# Mutating a minibinder against a Pontibacter CYTH domain protein

The target is a CYTH domain-containing protein from Pontibacter, and the sequence used here may be a single domain of it.

Target: MSRFLERESRVKQTKLYILENTSASLLNNKKWHRILGKLLNEGQSFKIKLLLSDRILTCDFIREIEVTSALFDETGNFIEYLESEFITLNRTEEMIGFLNELNINYLESSSQIIIMGYLK

The binder is a miniprotein of 63 residues.

Starting design: MEFLRDFKVDKNSPQRVQIFLYLIEVFGKYDGLSEEDIAEAQRLFVESVEAAKERGDESVSFN

Modelled complex:
Amino acid sequence: MSRFLERESRVKQTKLYILENTSASLLNNKKWHRILGKLLNEGQSFKIKLLLSDRILTCDFIREIEVTSALFDETGNFIEYLESEFITLNRTEEMIGFLNELNINYLESSSQIIIMGYLK
Amino acid sequence: MEFLRDFKVDKNSPQRVQIFLYLIEVFGKYDGLSEEDIAEAQRLFVESVEAAKERGDESVSFN
Repeated sequence: MSRFLERESRVKQTKLYILENTSASLLNNKKWHRILGKLLNEGQSFKIKLLLSDRILTCDFIREIEVTSALFDETGNFIEYLESEFITLNRTEEMIGFLNELNINYLESSSQIIIMGYLK
Repeated sequence: MEFLRDFKVDKNSPQRVQIFLYLIEVFGKYDGLSEEDIAEAQRLFVESVEAAKERGDESVSFN
């Protein structure tokens, strides 16, 4: 199957999953773009849980952002923003200030932040 | 589940408590815990929330 057809299939499958299995979207593509753009600019690593996977993936850095709705990780894996169930990243006061300014909800510890994309 | 251990959860936010219960499930599955072990971890978290409410604390840690 071509990469184009695989991408379309994954997006369609993800949209069906969202409709059936989540009660709310907590972030739109605009807010994801603001968060992920900041991570790109800083070269900051994070972990990401995709909706259709039981795995939590480590992204050492974002290689590039495609349009305003997707990213390439450091190894060339393509991830649509809508696939992102949540991310985790190291806590910095700079990131906390950024999230508060954007009125984005998060969970925090002394060292980590979790940003949820969906509510189940 | 070491990742979750020092997260603070506002005990007075039912949504955040619910989110954290779900996160225990996700990280438990990722770490290869059984359904029984995950359920026990969730039970202990709820117990910690209830204890924190009795003490008047604003938040709890998963332990």

The site includes the target's strand residues Phe86, Ile114 and Met116, along with loops bearing Ile56, Leu107 to Ser109, Leu119 and Lys120. The binder meets it with its N-terminal loop and first helix.

Every structure and outcome here is computed, with nothing measured in a laboratory. Each mutant is compared with the parent, the best design up to that point.

## Alanine in place of Val26

Problem: Val26, in the binder's first helix, rests against the target's Lys49 and Phe86. What happens with the smaller alanine?

Solution: Predicted affinity decreases sharply, and the parent stays. The mutant cannot be placed reliably on the target. Valine's branched side chain probably fills space beside Phe86 that a methyl group leaves empty.

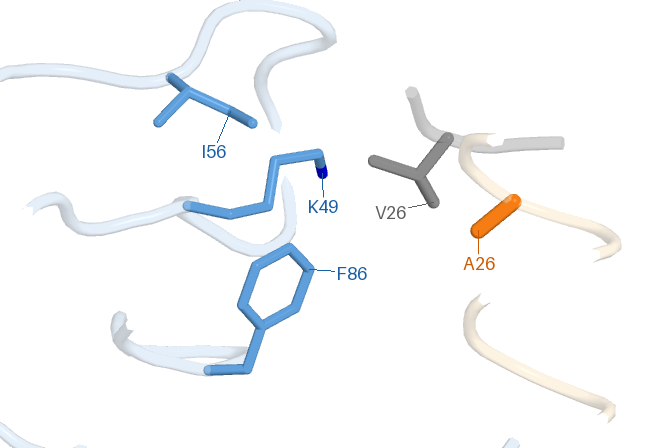
Alanine (orange) in place of Val26 (gray), with the target's Lys49, Ile56 and Phe86 (blue). Throughout, dashed lines are the polar contacts of just the one model drawn; the description keeps to bonds found in a majority of the models.

## Asparagine in place of Asp6

Problem: The binder's loop residue Asp6 grazes the target's Ser109 and Ser110. Does asparagine, similar in shape but uncharged, make a difference?

Solution: The mutant scores level with the parent and is set aside. Asn6 still brushes the target's Ser109, and the charge appears to matter little at so light a contact.

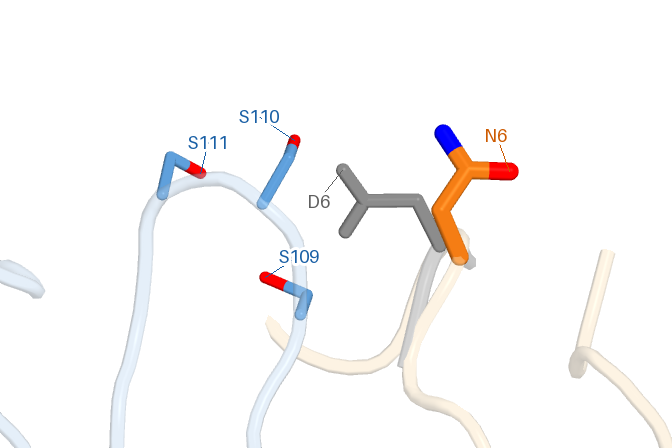
Asparagine in place of Asp6, with the target's Ser109, Ser110 and Ser111.

## Glutamine in place of Tyr30

Problem: Tyr30, in the binder's first helix, lies against the target's Arg55 and Ile56. How does glutamine compare?

Solution: The mutation is predicted to improve binding and is kept. Gln30 gives up the target's Arg55 but stays against Ile56 and hydrogen-bonds to its backbone. A flexible amide may suit this loop better than a bulky ring.

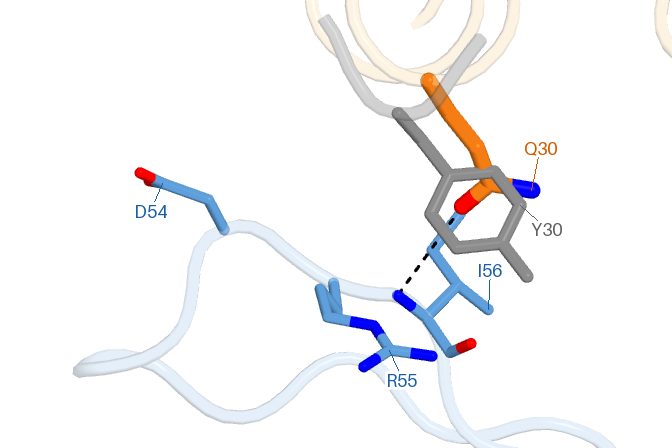
Glutamine in place of Tyr30, with the target's Asp54, Arg55 and Ile56.

## Leucine in place of Phe7

Problem: The binder's loop residue Phe7 nestles among the target's Leu107, Glu108, Ser109, Gln112 and Ile114. What does leucine do here?

Solution: It is predicted to impair binding, so Phe7 stays. Leu7 no longer reaches the target's Gln112. The binder's Leu23 also loses the target's Met116, although its Tyr22 gains a hydrogen bond to Lys120. The broad ring likely fills this spot more completely.

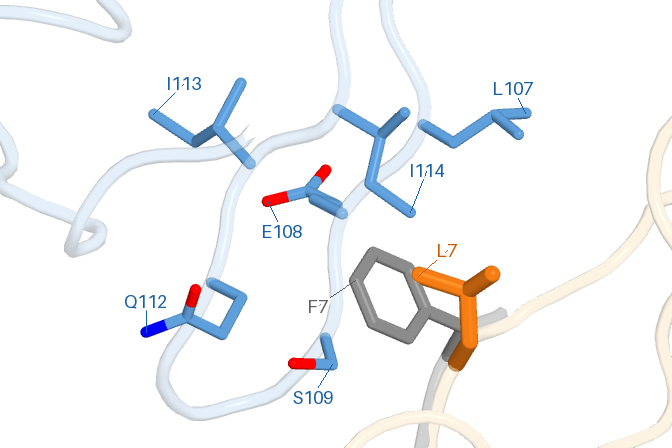
Leucine in place of Phe7, with the target's Leu107 to Ser109 and Gln112 to Ile114.

## Lysine in place of Phe7, tryptophan in place of Ile19, methionine in place of Leu23

Problem: The binder's Phe7 covers the target's Leu107 and Ile114, among others. In the first helix, Ile19 touches the target's Met116 and Leu119, and Leu23 its Phe86, Ile114 and Met116. How do lysine, tryptophan and methionine fare together?

Solution: The mutant scores far below the parent and is dropped. No dependable binding arrangement emerges. A charge among nonpolar groups or crowding by tryptophan could be responsible, but the mutations cannot be judged separately.

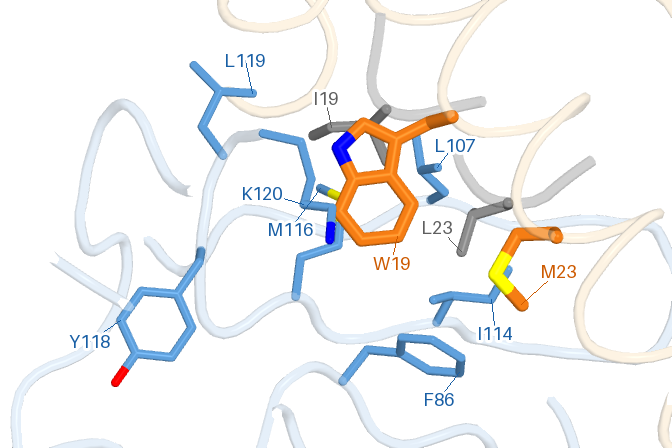
Tryptophan in place of Ile19 and methionine in place of Leu23, with target residues including Phe86, Ile114, Met116 and Leu119.

## Arginine in place of Gln18

Problem: Gln18, in the binder's first helix, touches the target's Leu119 and hydrogen-bonds to the backbone of Lys120. What follows from the longer, charged arginine?

Solution: Predicted affinity increases, making this the new parent. Arg18 keeps those contacts and adds a hydrogen bond to the target's Ser23, while the binder's Tyr22 gains one to Lys120. These may contribute, but their appearance does not prove that they cause the gain.

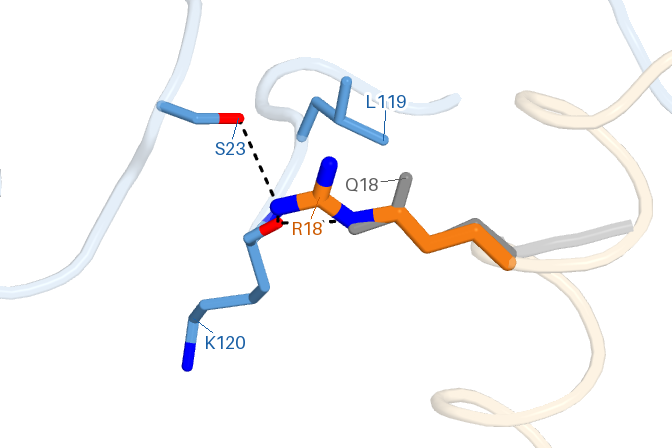
Arginine in place of Gln18, with the target's Ser23, Leu119 and Lys120.

## Tyrosine in place of Asp6, isoleucine in place of Arg16, alanine in place of Leu23

Problem: The binder's Asp6 skims the target's Glu108 to Ser110. Its first-helix residues Arg16 and Leu23 meet the target's Leu107 and its Phe86, Ile114 and Met116, respectively. What comes of this combination?

Solution: It is predicted to impair binding severely and is discarded. The modelled complex is too uncertain to interpret. Shrinking Leu23 could leave a hydrophobic gap, though the other mutations may share the blame.

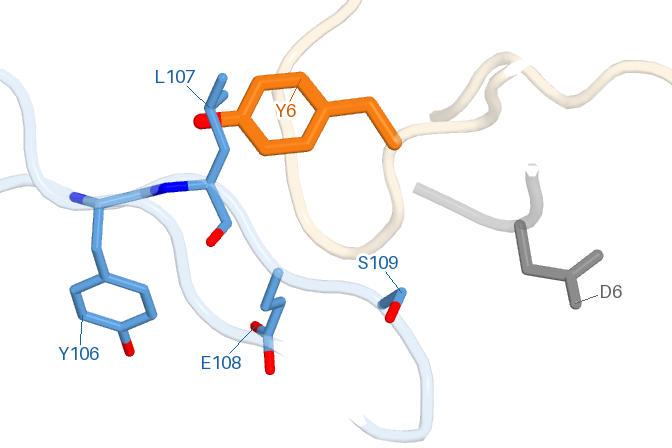
Tyrosine in place of Asp6, laid onto the parent's pose, with the target's Tyr106 to Ser109.

## Threonine in place of Phe27

Problem: Phe27, in the binder's first helix, presses against the target's Ile56 and Phe86. How does threonine compare?

Solution: Predicted affinity decreases steeply, with no trustworthy placement of the binder, so Phe27 stays. A short, partly polar side chain presumably cannot span these hydrophobic residues as the ring does.

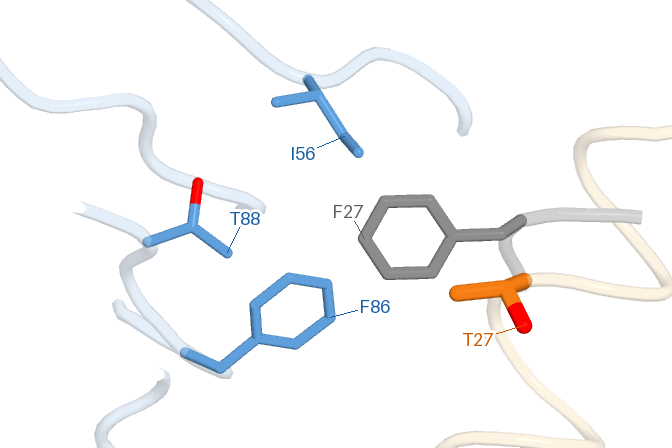
Threonine in place of Phe27, with the target's Ile56, Phe86 and Thr88.

## Serine in place of Ile19

Problem: The binder's Ile19 sits against the target's Met116 and Leu119. What happens with the small, polar serine?

Solution: The mutant scores above the parent and replaces it. Of those partners, Ser19 keeps only Met116. The binder's Val9 now meets the target's Leu107, and its Arg16 touches Asn105 and hydrogen-bonds to the Tyr106 backbone. The binder's Gln15 and Val26 loosen from the target's Leu119 and Ile56, respectively. Less bulk may let the helix settle differently.

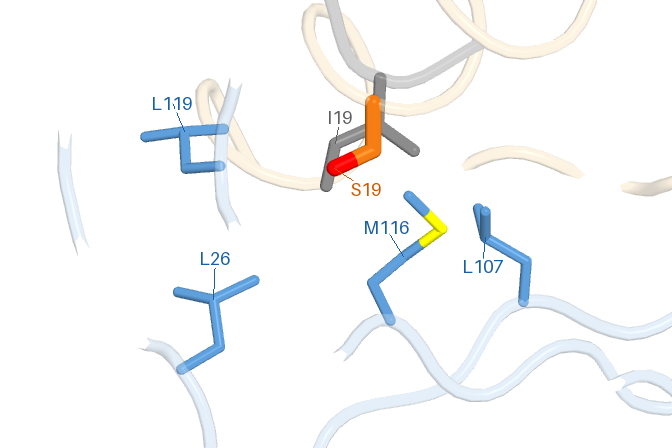
Serine in place of Ile19, with the target's Leu26, Leu107, Met116 and Leu119.

## Lysine in place of Phe20

Problem: Phe20, in the binder's first helix, makes only glancing contact with the target's Leu107. What is the effect of lysine?

Solution: Predicted affinity decreases greatly, and the mutation is rejected. No convincing complex is modelled. So faint a contact does not explain the loss; the ring may instead support the binder's own fold.

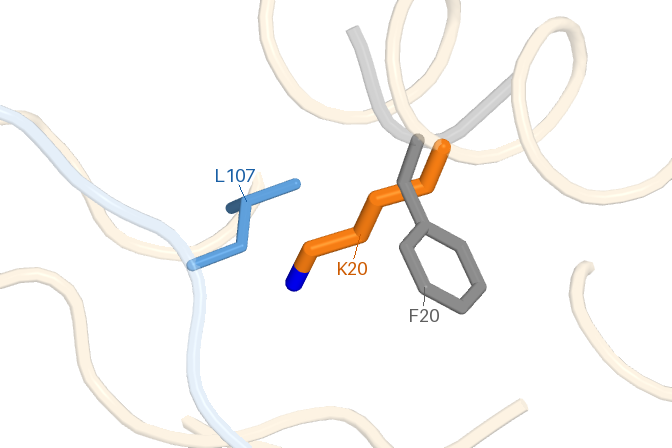
Lysine in place of Phe20, with the target's Leu107.

## Alanine in place of Glu36

Problem: Glu36, in the binder's second helix, has no lasting contact with the target. Does alanine change anything?

Solution: Predicted affinity is essentially unchanged, and the parent stays. Ala36 also stands clear of the target, and alanine generally fits helices well, which may explain the indifference.

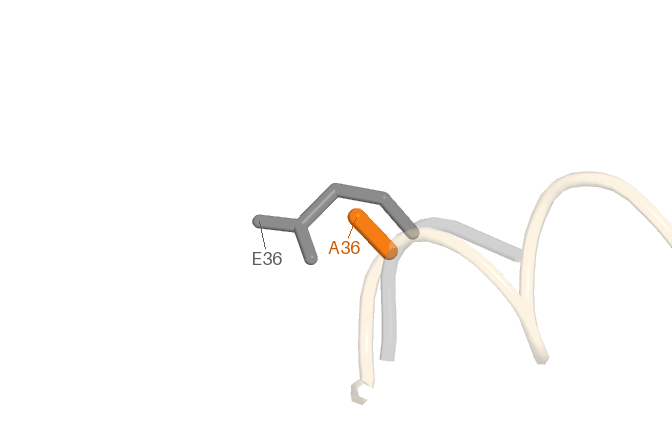
Alanine in place of Glu36, with no target residue near enough to draw.

## Valine in place of Gln15, glutamine in place of Arg16, leucine in place of Phe62

Problem: The binder's Gln15, in the first helix, brushes the target's Leu26, Asn105 and Leu119. Arg16 beside it touches the target's Asn105 and Leu107, and hydrogen-bonds to Asn105 and the Tyr106 backbone. The binder's loop residue Phe62 has no steady target partner. How does the triple mutant fare?

Solution: It is predicted to improve binding, and all three mutations are carried forward. Val15 settles against the target's Leu26 and Asn105. Gln16 lets go of Asn105 but keeps Leu107 and the backbone bond, while Leu62 stays off the interface. Valine's nonpolar fit is a plausible contributor, though its effect is not isolated.

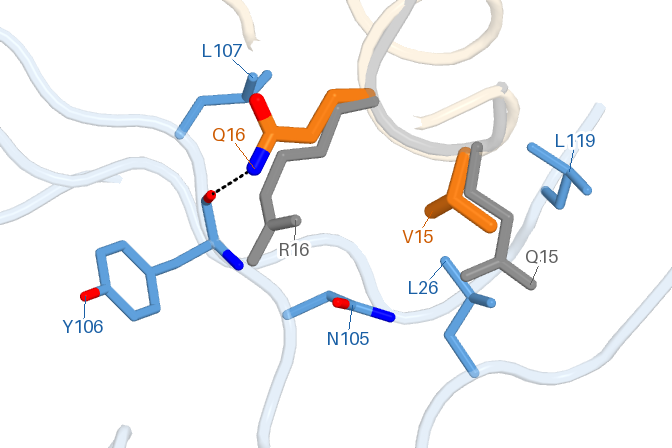
Valine in place of Gln15 and glutamine in place of Arg16, with the target's Leu26, Asn105 to Leu107 and Leu119.

## Alanine in place of Arg18

Problem: The binder's Arg18 leans on the target's Leu119 and hydrogen-bonds to Ser23 and the Lys120 backbone. What does trimming it to alanine do?

Solution: The mutant scores about even with the parent, which is retained. Ala18 merely grazes the target's Leu119, and the binder's Val9 loses Leu107. Arginine's bonds appear dispensable in this parent, perhaps because water can satisfy the same groups.

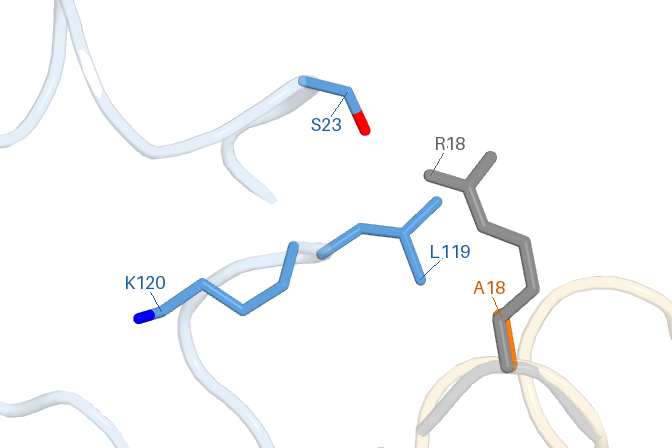
Alanine in place of Arg18, with the target's Ser23, Leu119 and Lys120.

## Tyrosine in place of Arg18

Problem: The binder's Arg18 still reaches the target's Ser23, Leu119 and Lys120. What about an aromatic ring there?

Solution: Tyrosine is predicted to leave binding much as it is, and is not adopted. Tyr18 only skims the target's Leu119. With small and large replacements both tolerated, the contacts do not explain arginine's earlier advantage over glutamine.

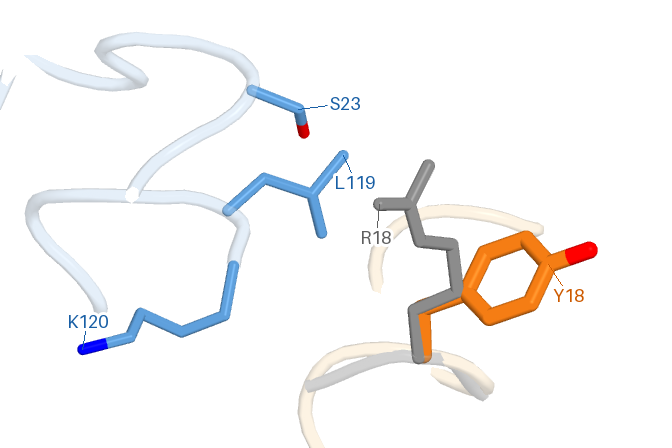
Tyrosine in place of Arg18, with the target's Ser23, Leu119 and Lys120.

## Isoleucine in place of Phe7, leucine in place of Lys8, alanine in place of Gln30

Problem: The binder's Phe7 contacts the target's Leu107 to Ser109, Gln112 and Ile114. Its loop neighbour Lys8 hydrogen-bonds to the target's Glu108, backbone to backbone, and Gln30 touches the target's Ile56. What do these mutations do together?

Solution: The mutant scores far below the parent and is dropped. Leu8 preserves the backbone bond, but Ile7 keeps only the target's Glu108, Ala30 loses Ile56, and the binder's Val9 loses Leu107. Losing the ring is a likely factor, consistent with leucine at position 7, but is not tested alone here.

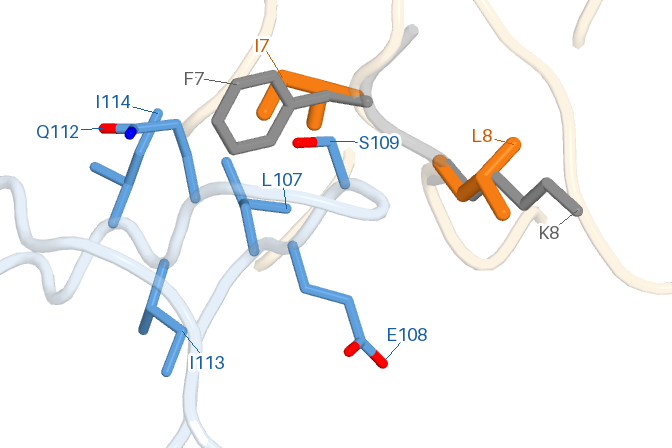
Isoleucine in place of Phe7 and leucine in place of Lys8, with the target's Leu107 to Ser109 and Gln112 to Ile114.

## Proline in place of Lys11

Problem: Lys11, in the loop before the binder's first helix, makes no consistent target contact. What does proline do?

Solution: Predicted affinity increases, and the mutation is kept. Pro11 makes no consistent contact either, so the interface offers no explanation. Proline restricts the backbone and may steady the loop in a useful shape.

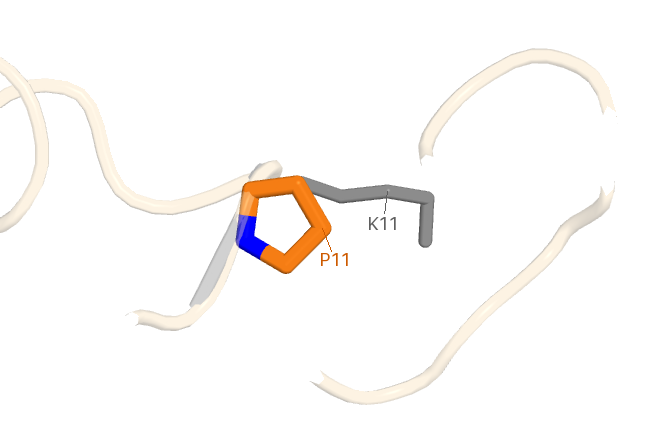
Proline in place of Lys11, with no target residue near enough to draw.

## Threonine in place of Phe7, aspartate in place of Arg18, tyrosine in place of Leu23

Problem: The binder's Phe7 occupies its spot beside the target's Leu107, Gln112 and Ile114. Arg18 reaches the target's Ser23, Leu119 and Lys120, and Leu23 its Phe86, Ile114 and Met116. How does this set compare?

Solution: It is predicted to impair binding, so the parent stands. Thr7 holds only the target's Leu107 and Glu108, Asp18 just brushes Leu119, and Tyr23 adds Leu107 to leucine's contacts. The binder's Asp6 gains contact with the target's Ser109 and hydrogen bonds to Ser110, but its Phe3, Val15 and Ser19 lose the target's Thr88, Leu26 and Met116, respectively. The new polar bonds seem not to repay the lost packing, though no single mutation can be blamed.

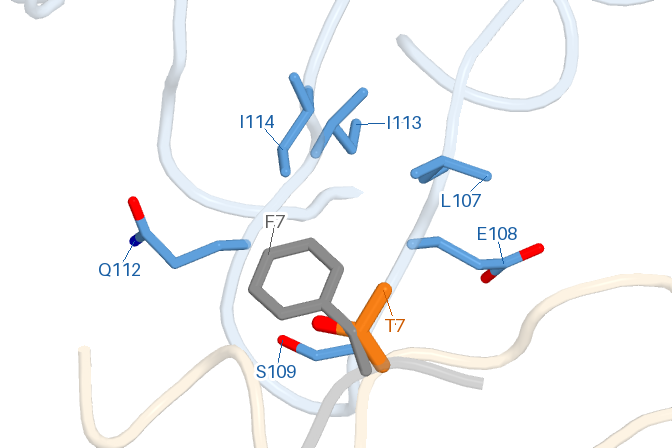
Threonine in place of Phe7, with the target's Leu107 to Ser109 and Gln112 to Ile114.

## Leucine in place of Tyr22

Problem: Tyr22, in the binder's first helix, both lies against and hydrogen-bonds to the target's Glu85 and Lys120. What happens with leucine, which has no hydroxyl?

Solution: The mutant scores on a par with the parent, and Tyr22 stays. Leu22 touches the target's Glu85, Phe86, Met116 and Lys120. The binder's Glu25 forms a salt bridge with Lys120, and its Val26 and Gln30 gain the target's Lys49 and Ile56, while Arg18 loses its bond to the Lys120 backbone. These gains and losses may roughly cancel.

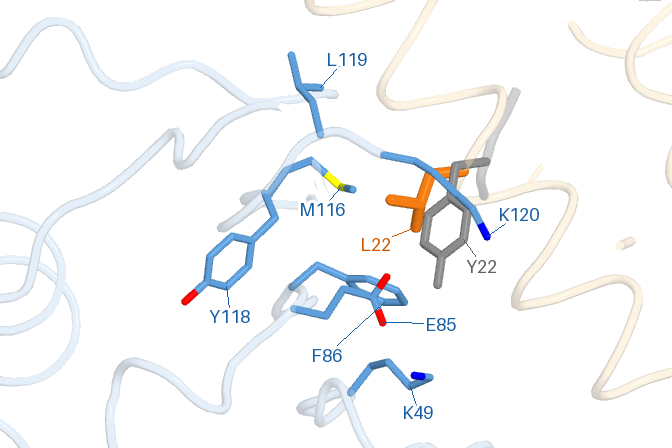
Leucine in place of Tyr22, with target residues including Glu85, Phe86, Met116 and Lys120.

## The final design

The best design carries Pro11, Val15, Gln16, Arg18, Ser19, Gln30 and Leu62. It scores far above the starting design, and its predicted interface is confident.

Final design: MEFLRDFKVDPNSPVQVRSFLYLIEVFGKQDGLSEEDIAEAQRLFVESVEAAKERGDESVSLN

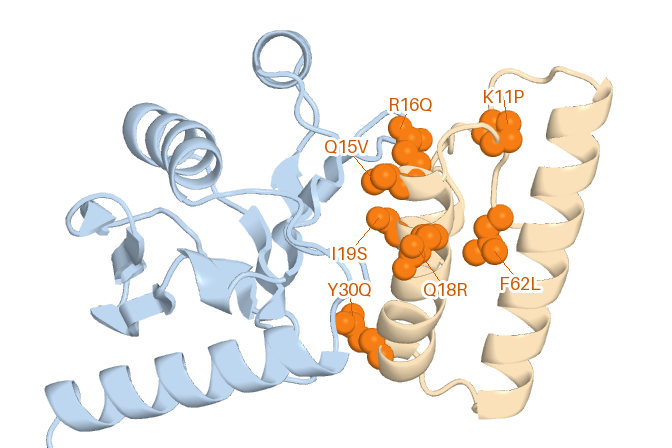
The final complex, with the target pale blue, the binder pale orange and side chains that differ from the start as orange spheres.

## What this target wants

The predictions favor hydrophobic coverage of the target's Ile56, Phe86, Leu107, Ile114 and Met116. The best evidence is for phenylalanine at binder positions 7 and 27 and valine at 26, where smaller side chains each lower predicted affinity. The binder's Phe3 and Leu23 also cover this face, though Phe3 is never mutated and Leu23 only in combinations.

Elsewhere in the binder, the predictions prefer small serine to isoleucine at 19, glutamine to tyrosine at 30, and proline to lysine at 11. Gln30 makes no steady contact in the final model, so its role is uncertain. Val15, Gln16 and Leu62 are supported only as a set.

The binder's Lys8 and Gln16 hydrogen-bond to the target's backbone at Glu108 and Tyr106. The side-chain bonds of its Arg18 and Tyr22 look replaceable, since alanine or tyrosine at 18 and leucine at 22 leave predicted binding about the same.

The predictions argue against shrinking the binder's Phe7, Val26 or Phe27, and against lysine in place of Phe20, which appears important despite its slight contact with the target.